Engineer: The target is a GGDEF domain-containing protein from Priestia megaterium, possibly just one domain of it: MEKLQLELLRAKTNNTSFLLCFIDINSLKLVNDQYGHKEGDWLINTIVESISGYISKDDTLFRYGGDEFLLIAPEQTEEYVQELWQNINEQLEDKKKEFNKPYALSASYGFIICAPSDDTNLDTLIQKADAAMYNQKHTRVSSAFK

The starting binder is an antibody Fv: VH: EVQLEQSGAELMKPGASVKISCKATGYKFTYYDMEWIKQRPGHSLEWIGEITTRNGETYYNEKVKGKVTFTADASSNTAYMQLSSLTSEDSAVYYCARSVNGFDYWGQGTTLTVSS VL: DIELTQSPATLSVTPGDSVSLSCRASQSVGVSLHWYQQKSHESPRLLIKYVDMLESGIPSRFSGSGSGTDFTLSINSVETEDFGVYFCQQAYDYPLTFGGGTKLDIK

Predicted structure:
Amino acid sequence: MEKLQLELLRAKTNNTSFLLCFIDINSLKLVNDQYGHKEGDWLINTIVESISGYISKDDTLFRYGGDEFLLIAPEQTEEYVQELWQNINEQLEDKKKEFNKPYALSASYGFIICAPSDDTNLDTLIQKADAAMYNQKHTRVSSAFK
Amino acid sequence: EVQLEQSGAELMKPGASVKISCKATGYKFTYYDMEWIKQRPGHSLEWIGEITTRNGETYYNEKVKGKVTFTADASSNTAYMQLSSLTSEDSAVYYCARSVNGFDYWGQGTTLTVSS
Amino acid sequence: DIELTQSPATLSVTPGDSVSLSCRASQSVGVSLHWYQQKSHESPRLLIKYVDMLESGIPSRFSGSGSGTDFTLSINSVETEDFGVYFCQQAYDYPLTFGGGTKLDIK
């Protein structure tokens, strides 16, 4: 939370935009329940490592909740997010095959691009990014246990 | 520059089928869902459904179940909507729209007239 | 289905007036509420996303407010190019639904 507030202040001070992406690891509860918390921790770490491998050095990824993460990307565009998640999803599909996991490795995401003139209320910005993720999430077919 | 170009106006008889196209340019077609919207003269906008252009998965408004079929061809960057068993209630303007955070780009609309 | 009720159905104003258009949802939609403008013989255009985030290229005289079930689109100092129909749309749950629209008309 304090890191997000600092990035908001930095964007205002520099009169720059930033991208806020809300991320939820799919089916973590089911993986924990069926395969145990060690498998669940592996799932989290694997997805986090994949995200960290593709984001810019200026980007900040941090844990917001149990299976929820926030990505802050200064001055990044919609195309950045779309390309980022294309790359992550491809790597996660490869890792599922490599480690022969019985569950899918996937995350849901939603994002907004915050202009310097936009509302600086932190909770409202997170709520909008979460709403963007929720709208995408209910169009997906879960394959976590295949 | 994002653009959605729809096929031209259609005049059809009751009971026929029609296929409306929506060609996308200026962006990566498989990165965004495609929405379809109906507007009858003097009426509001009615959401028909959506297609996930990456994998072809569809979601239809229950009101149009069995009437409408969506497809997408990533090689030509084109989405399609087929309407079957046409009636006068199907006379409307049909829009395609790209979806990410709201429907940010719309096609020009395709007017369908079903005349007995 | 989530029903969106827009009021008034028609609003007659003189250029330079400021107006507010109402959209009420039958259940909470959180912040998943967008506004569109449709001018005569044109496709709809996205104005505002997520209640109050102005789409790129939309004049700053447009603004949005609200949350949950009650939402407002405001136009400060209406210009002649603003006449047309305004629709709200919820993106919270399937099926996605639009309001009935508010026609902004010249007095």

Where do they meet?

Analyst: Mostly on the target's helices, at E78 to Q86 and Q127 to R140, and on a strand carrying F111 and I112. Target residues have no prefix, while H: and L: mark the binder's heavy and light chains, each numbered sequentially. The structures are computed, and every change in binding reflects a model's assessment of the variant's interface, not a measurement.

Engineer: What does H:Y31R do in the first round?

Analyst: H:Y31, in CDR-H1, lies against Q82 and E83. The predicted effect is negative, so the starting sequence remains the working design. The arginine cannot be placed reliably. A positive charge might seem suited to E83, but it apparently does not make up for the lost ring.

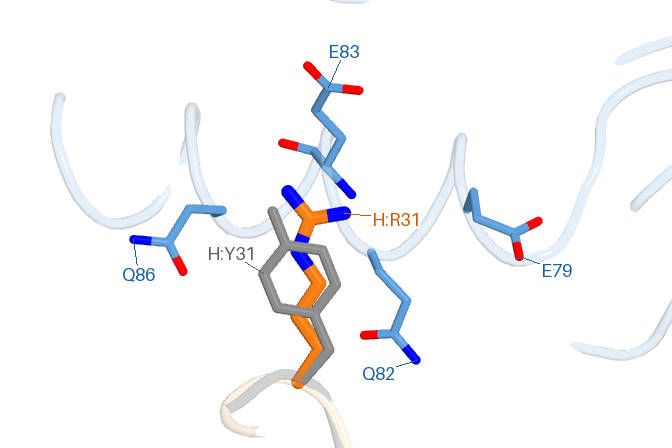
H:Y31R is overlaid on the earlier pose near E79, Q82, E83 and Q86, with the old side chain gray, the new one orange and target residues blue. Dashes in these pictures mark polar contacts in a single prediction; the text goes by what most predictions agree on, which may be fewer bonds.

Engineer: What about L:Y50S?

Analyst: This CDR-L2 tyrosine spans strand and helix, touching I112, K128, A131 and A132. Serine has a strongly negative predicted effect, and no dependable pose emerges. It keeps a hydroxyl but is probably too small to cover the nonpolar surface those residues offer.

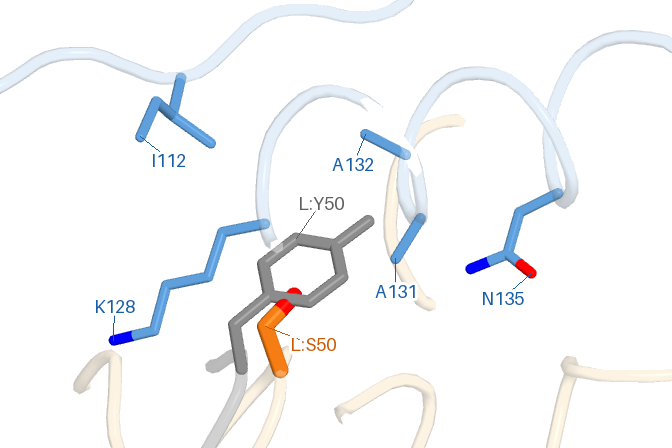
L:Y50S is shown with I112, K128, A131, A132 and N135.

Engineer: How does H:R54Y/H:N101D fare?

Analyst: H:R54 in CDR-H2 only grazes Q86, while H:N101 in CDR-H3 hydrogen-bonds to the F111 backbone. Together their predicted effect is strongly negative, with the new contacts uncertain. Aspartate lacks asparagine's side-chain hydrogen-bond donor and adds a charge, which could spoil the backbone contact, but either substitution may be responsible.

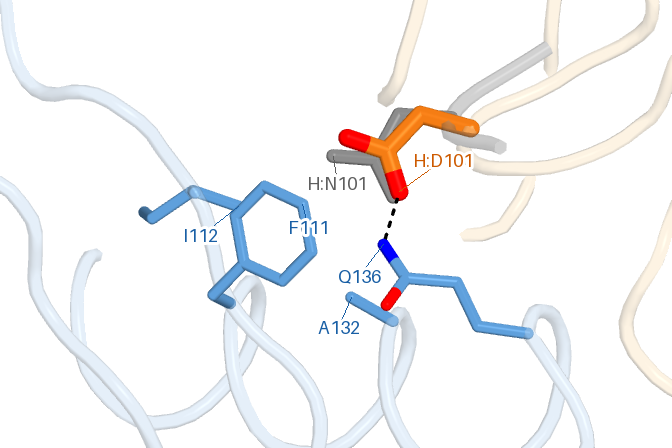
H:N101D is shown with F111, I112, A132 and Q136.

Engineer: And H:Y31Q?

Analyst: It replaces the same tyrosine that rests on Q82 and E83. Here the predicted effect is strongly negative, again without a trustworthy pose. Glutamine and arginine can both form hydrogen bonds, so a flexible polar side chain seems a poor replacement for a flat ring on this helix.

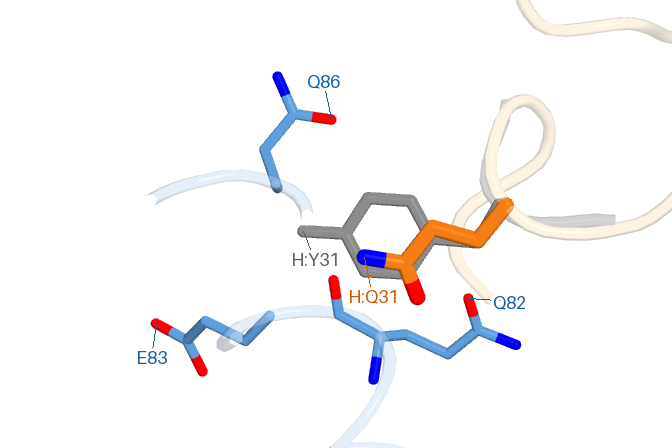
H:Y31Q is overlaid on the earlier pose beside Q82, E83 and Q86.

Engineer: What happens with L:Y50G?

Analyst: That removes the whole side chain covering I112, K128, A131 and A132. The predicted effect is strongly negative, and the pose is unresolved. Glycine may also loosen the loop, but lost packing would explain both this result and the serine one.

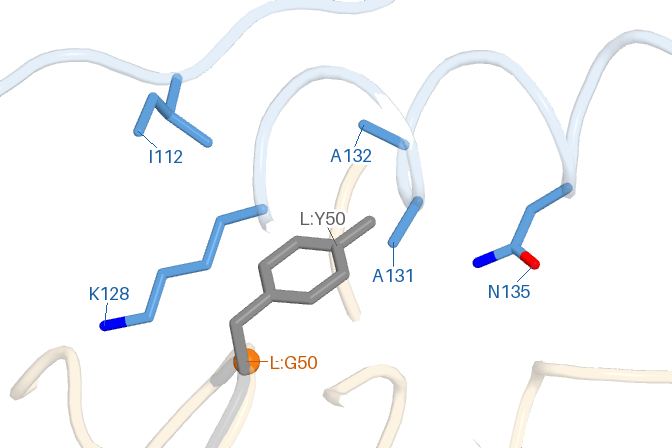
L:Y50G is overlaid on the earlier pose among I112, K128, A131, A132 and N135.

Engineer: What comes of H:Y32R/L:S32A?

Analyst: H:Y32 in CDR-H1 hydrogen-bonds to E78, and L:S32 in CDR-L1 brushes A131 and N135. For the pair, the predicted effect is strongly negative. Arginine could in principle pair with E78, but there is no reliable structure to support that. Losing the tyrosine's bond may matter, though the two substitutions cannot be separated.

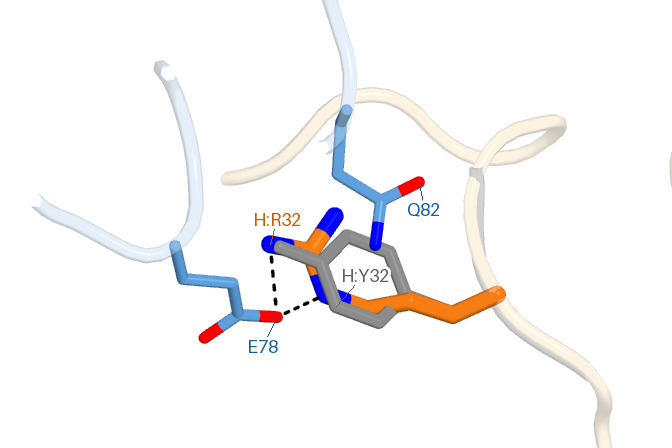
H:Y32R is shown beside E78 and Q82.

Engineer: And H:R54Y/H:E57K, both in CDR-H2?

Analyst: The original residues make only glancing contact, H:R54 with Q86 and H:E57 with T139. The predicted effect is strongly negative, and neither replacement can be located with confidence. Such light contacts do not explain the loss. H:R54Y appears in two unfavorable pairs, which makes it suspect without isolating it.

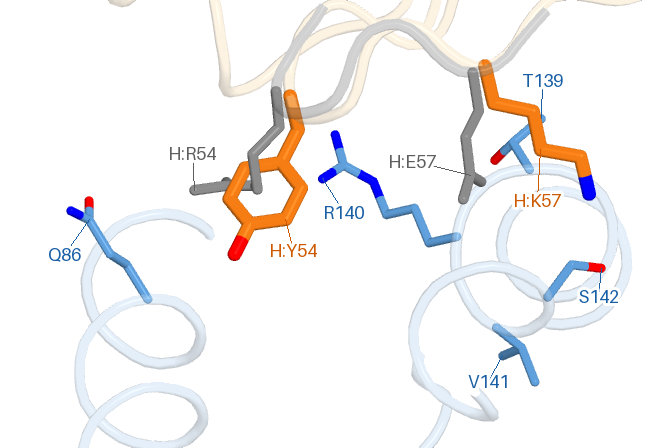
H:R54Y/H:E57K is shown with Q86, T139, R140, V141 and S142.

Engineer: What does H:V100L do?

Analyst: H:V100, in CDR-H3, sits against F111. The predicted effect is positive, and this variant becomes the working design. Leucine keeps the F111 contact, and its longer nonpolar side chain may fit the ring better. Elsewhere, H:R54 comes close to R140, a potentially repulsive pairing that does not cancel the gain.

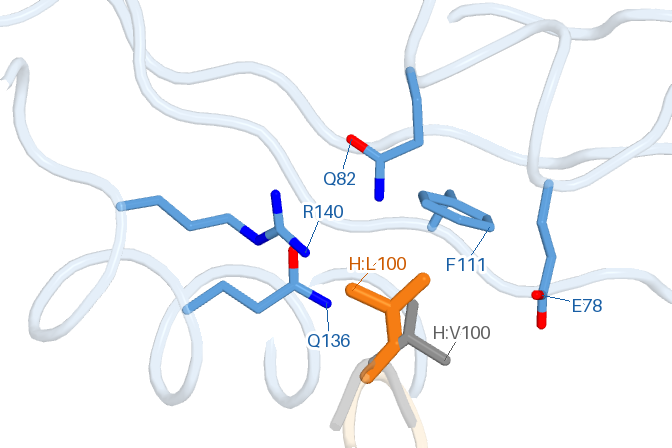
H:V100L is shown with E78, Q82, F111, Q136 and R140.

Engineer: How about L:Y94L?

Analyst: In the working design, this CDR-L3 tyrosine just reaches T139. Leucine brings a large positive predicted effect and is carried forward. It too only skims T139, and a hydrogen bond from H:Y31 to Q86 disappears. A smaller side chain might let the loop settle more comfortably, but the contacts do not account for the gain.

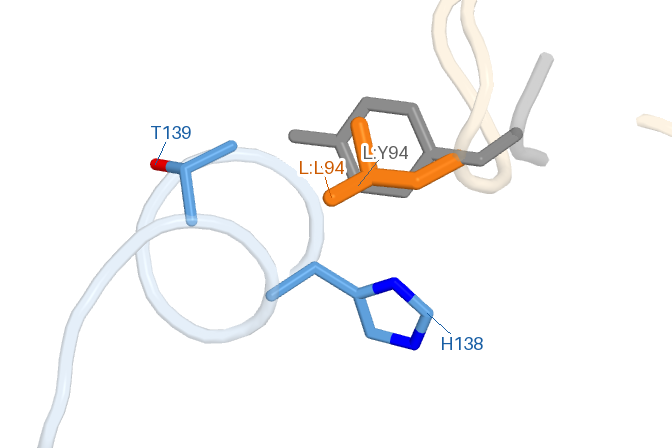
L:Y94L is shown beside H138 and T139.

Engineer: What happens in the round with H:D33N/L:Y92R?

Analyst: H:D33 in CDR-H1 has no consistent target contact, and L:Y92 in CDR-L3 leans on Y134. The predicted effect is positive, so both substitutions join the working design. H:N33 lightly touches T139, and L:R92 still lies against Y134. Elsewhere, H:E50 gains a hydrogen bond to H138, H:Y59 settles against that histidine, and the H:L100 backbone bonds to Q136. Closer seating along this helix may be the benefit, though neither substitution can take the credit alone.

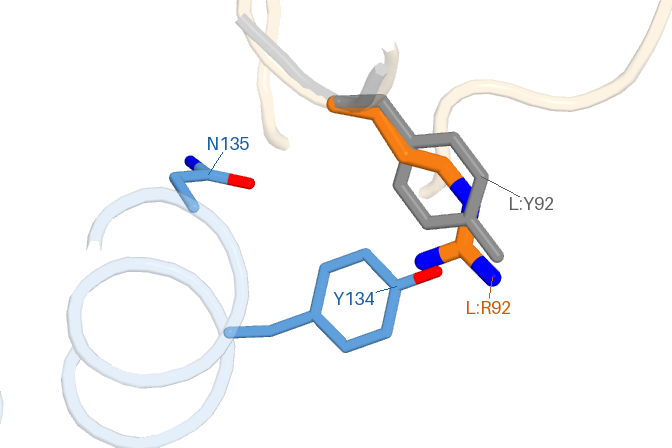
L:Y92R is shown beside Y134 and N135.

Engineer: What about L:S32G/L:R92F?

Analyst: L:S32 now hydrogen-bonds to N135, while L:R92 rests on Y134. The predicted effect comes out negative, and the pair is dropped. Glycine makes no stable contact, phenylalanine only grazes Y134, and the binder shifts. L:Y50 picks up A131, but H:E50 and H:Y59 lose their bond and packing with H138, and H:L100 loses its packing against E78. One or both original residues probably help hold the binder's orientation.

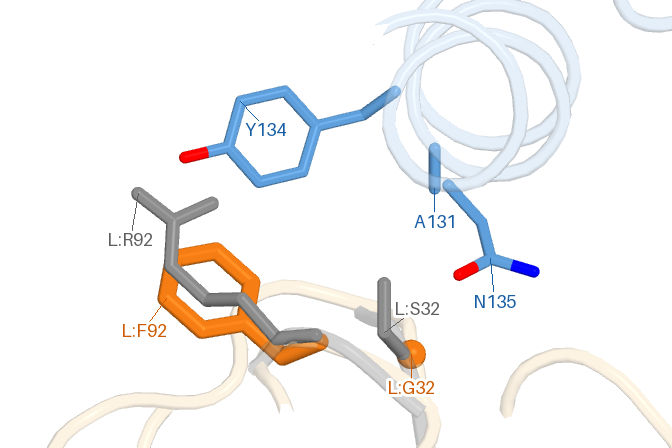
L:S32G/L:R92F is shown with A131, Y134 and N135.

Engineer: And H:L100F/L:Y50H?

Analyst: H:L100 contacts E78 and F111 and bonds through its backbone to Q136. L:Y50 covers I112, K128 and A132. Replacing both has a strongly negative predicted effect, so the working design stands. Of those contacts, phenylalanine keeps only F111 and histidine only K128. H:R98 gains a salt bridge with E78, but H:Y31 loses its packing on E79, and the H:E50 bond and H:Y59 packing at H138 go too. Reduced coverage at L:50 would fit the serine and glycine results, although phenylalanine's bulk could also contribute.

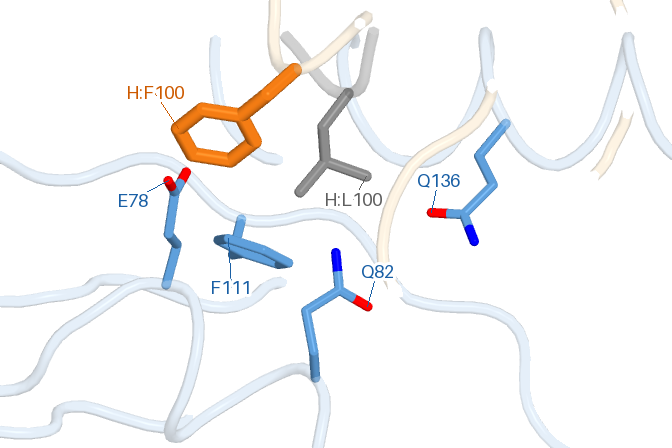
H:L100F is shown with E78, Q82, F111 and Q136.

Engineer: What does H:K28R change?

Analyst: This CDR-H1 lysine has a marginal contact with E83. The predicted effect is neutral, and lysine stays. Arginine brushes Q86 instead, while the bonds from H:E50 to H138 and from H:L100 to Q136 drop out. Exchanging one positive residue for another at the rim seems to matter little.

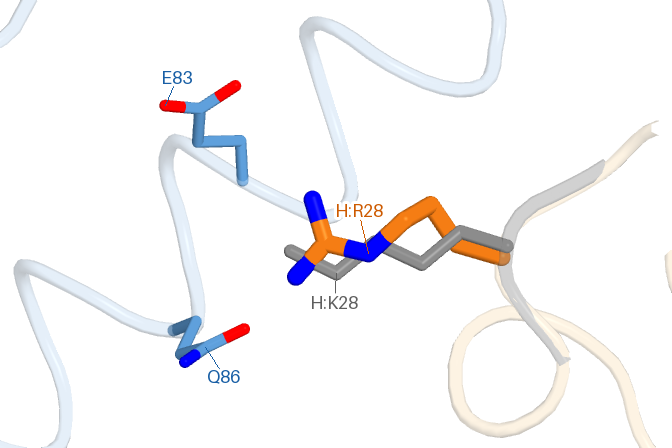
H:K28R is shown beside E83 and Q86.

Engineer: How does H:Y31H fare?

Analyst: The tyrosine now lies across E79, Q82 and E83, hydrogen-bonding to E83 and, through its backbone, to Q82. Histidine's predicted effect is about neutral, so it is not adopted. It retains the backbone bond and the packing on Q82 and E83, and hydrogen-bonds to E79 and Q86. The H:E50 bond and H:Y59 packing at H138 are lost, as is the H:L100 bond to Q136. Set beside arginine and glutamine, this suggests that an aromatic ring is what counts, although those were tried in an earlier design.

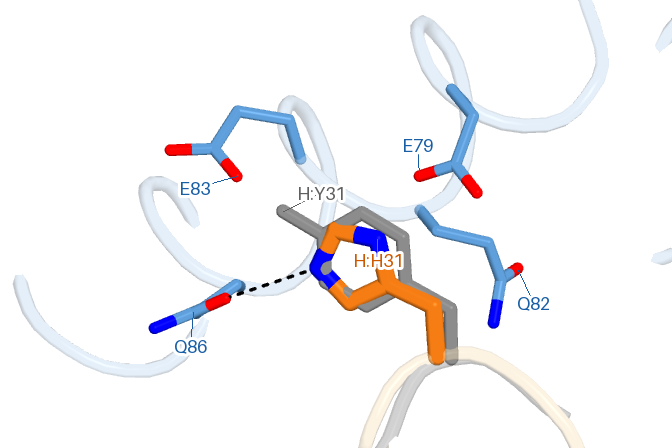
H:Y31H is shown with E79, Q82, E83 and Q86.

Engineer: What about L:D93S?

Analyst: L:D93, in CDR-L3, scarcely reaches Y134. The predicted effect is negligible, leaving the working design as it is. Serine has no lasting target contact, so this side chain probably contributes little.

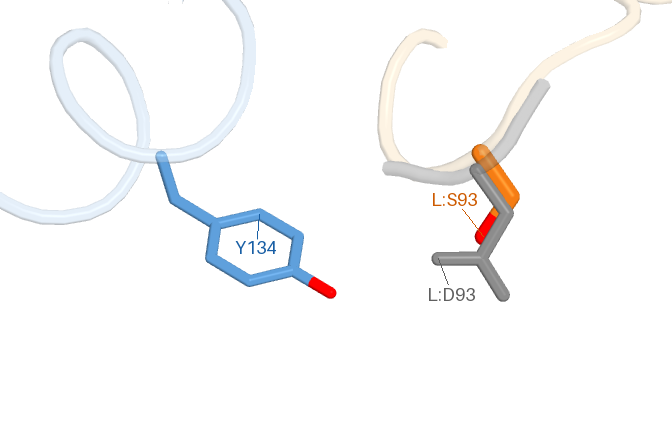
L:D93S is shown beside Y134.

Engineer: And H:Y59S?

Analyst: H:Y59, in CDR-H2, lies against H138 and T139 and hydrogen-bonds to the H138 backbone. The predicted effect is neutral, and tyrosine is retained. Serine makes no consistent contact, and the H:L100 bond to Q136 is also lost. The contacts do not explain why this costs so little.

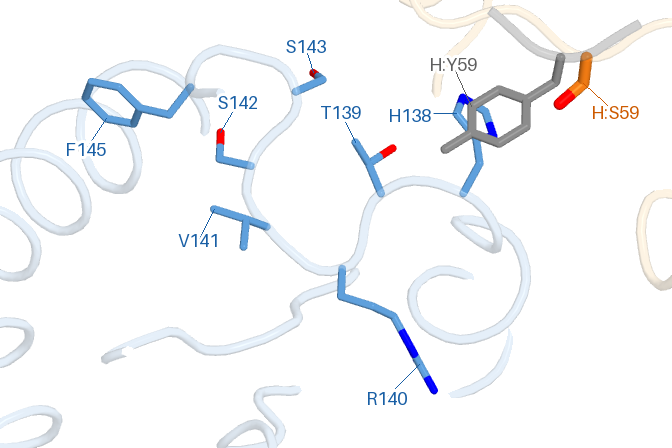
H:Y59S is shown with H138, T139, R140 and nearby target residues.

Engineer: Which design is best overall?

Analyst: The one carrying H:D33N/H:V100L/L:Y92R/L:Y94L. Against the start, the predicted effect is strongly positive, and the interface is modelled with confidence. Its sequence is: VH: EVQLEQSGAELMKPGASVKISCKATGYKFTYYNMEWIKQRPGHSLEWIGEITTRNGETYYNEKVKGKVTFTADASSNTAYMQLSSLTSEDSAVYYCARSLNGFDYWGQGTTLTVSS VL: DIELTQSPATLSVTPGDSVSLSCRASQSVGVSLHWYQQKSHESPRLLIKYVDMLESGIPSRFSGSGSGTDFTLSINSVETEDFGVYFCQQARDLPLTFGGGTKLDIK

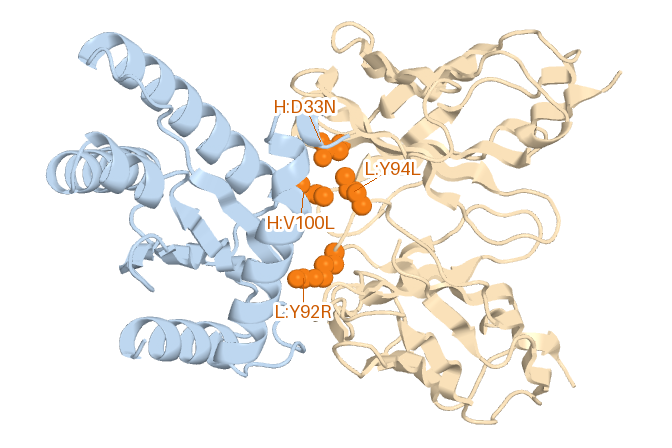
The whole final complex is shown with the target pale blue, the binder pale orange and side chains that differ from the start as orange spheres.

Engineer: So what does this target want from a binder?

Analyst: The predictions favor tyrosine at L:50 over I112, K128 and A132, and a ring, tyrosine or histidine, at H:31 against Q82 and E83. They prefer leucine to valine at H:100 beside F111, and leucine to tyrosine at L:94, which ends up against H138. H:N33 and L:R92 are favored as a pair.

The modelled interface also uses hydrogen bonds from H:Y32 to E78 and E79, H:N101 to the F111 backbone, and L:S32 to N135. These look worth keeping, though each is changed only alongside another residue. The L:D52 salt bridge to K128, the nearby packing by L:V31 and L:M53, and the L:A91 backbone bond to N135 remain untested.

The predictions argue against tiny residues at L:50, flexible polar ones at H:31 and, less certainly, tyrosine at H:54 or phenylalanine at H:100. They leave room for arginine at H:28 and serine at L:93 or H:59.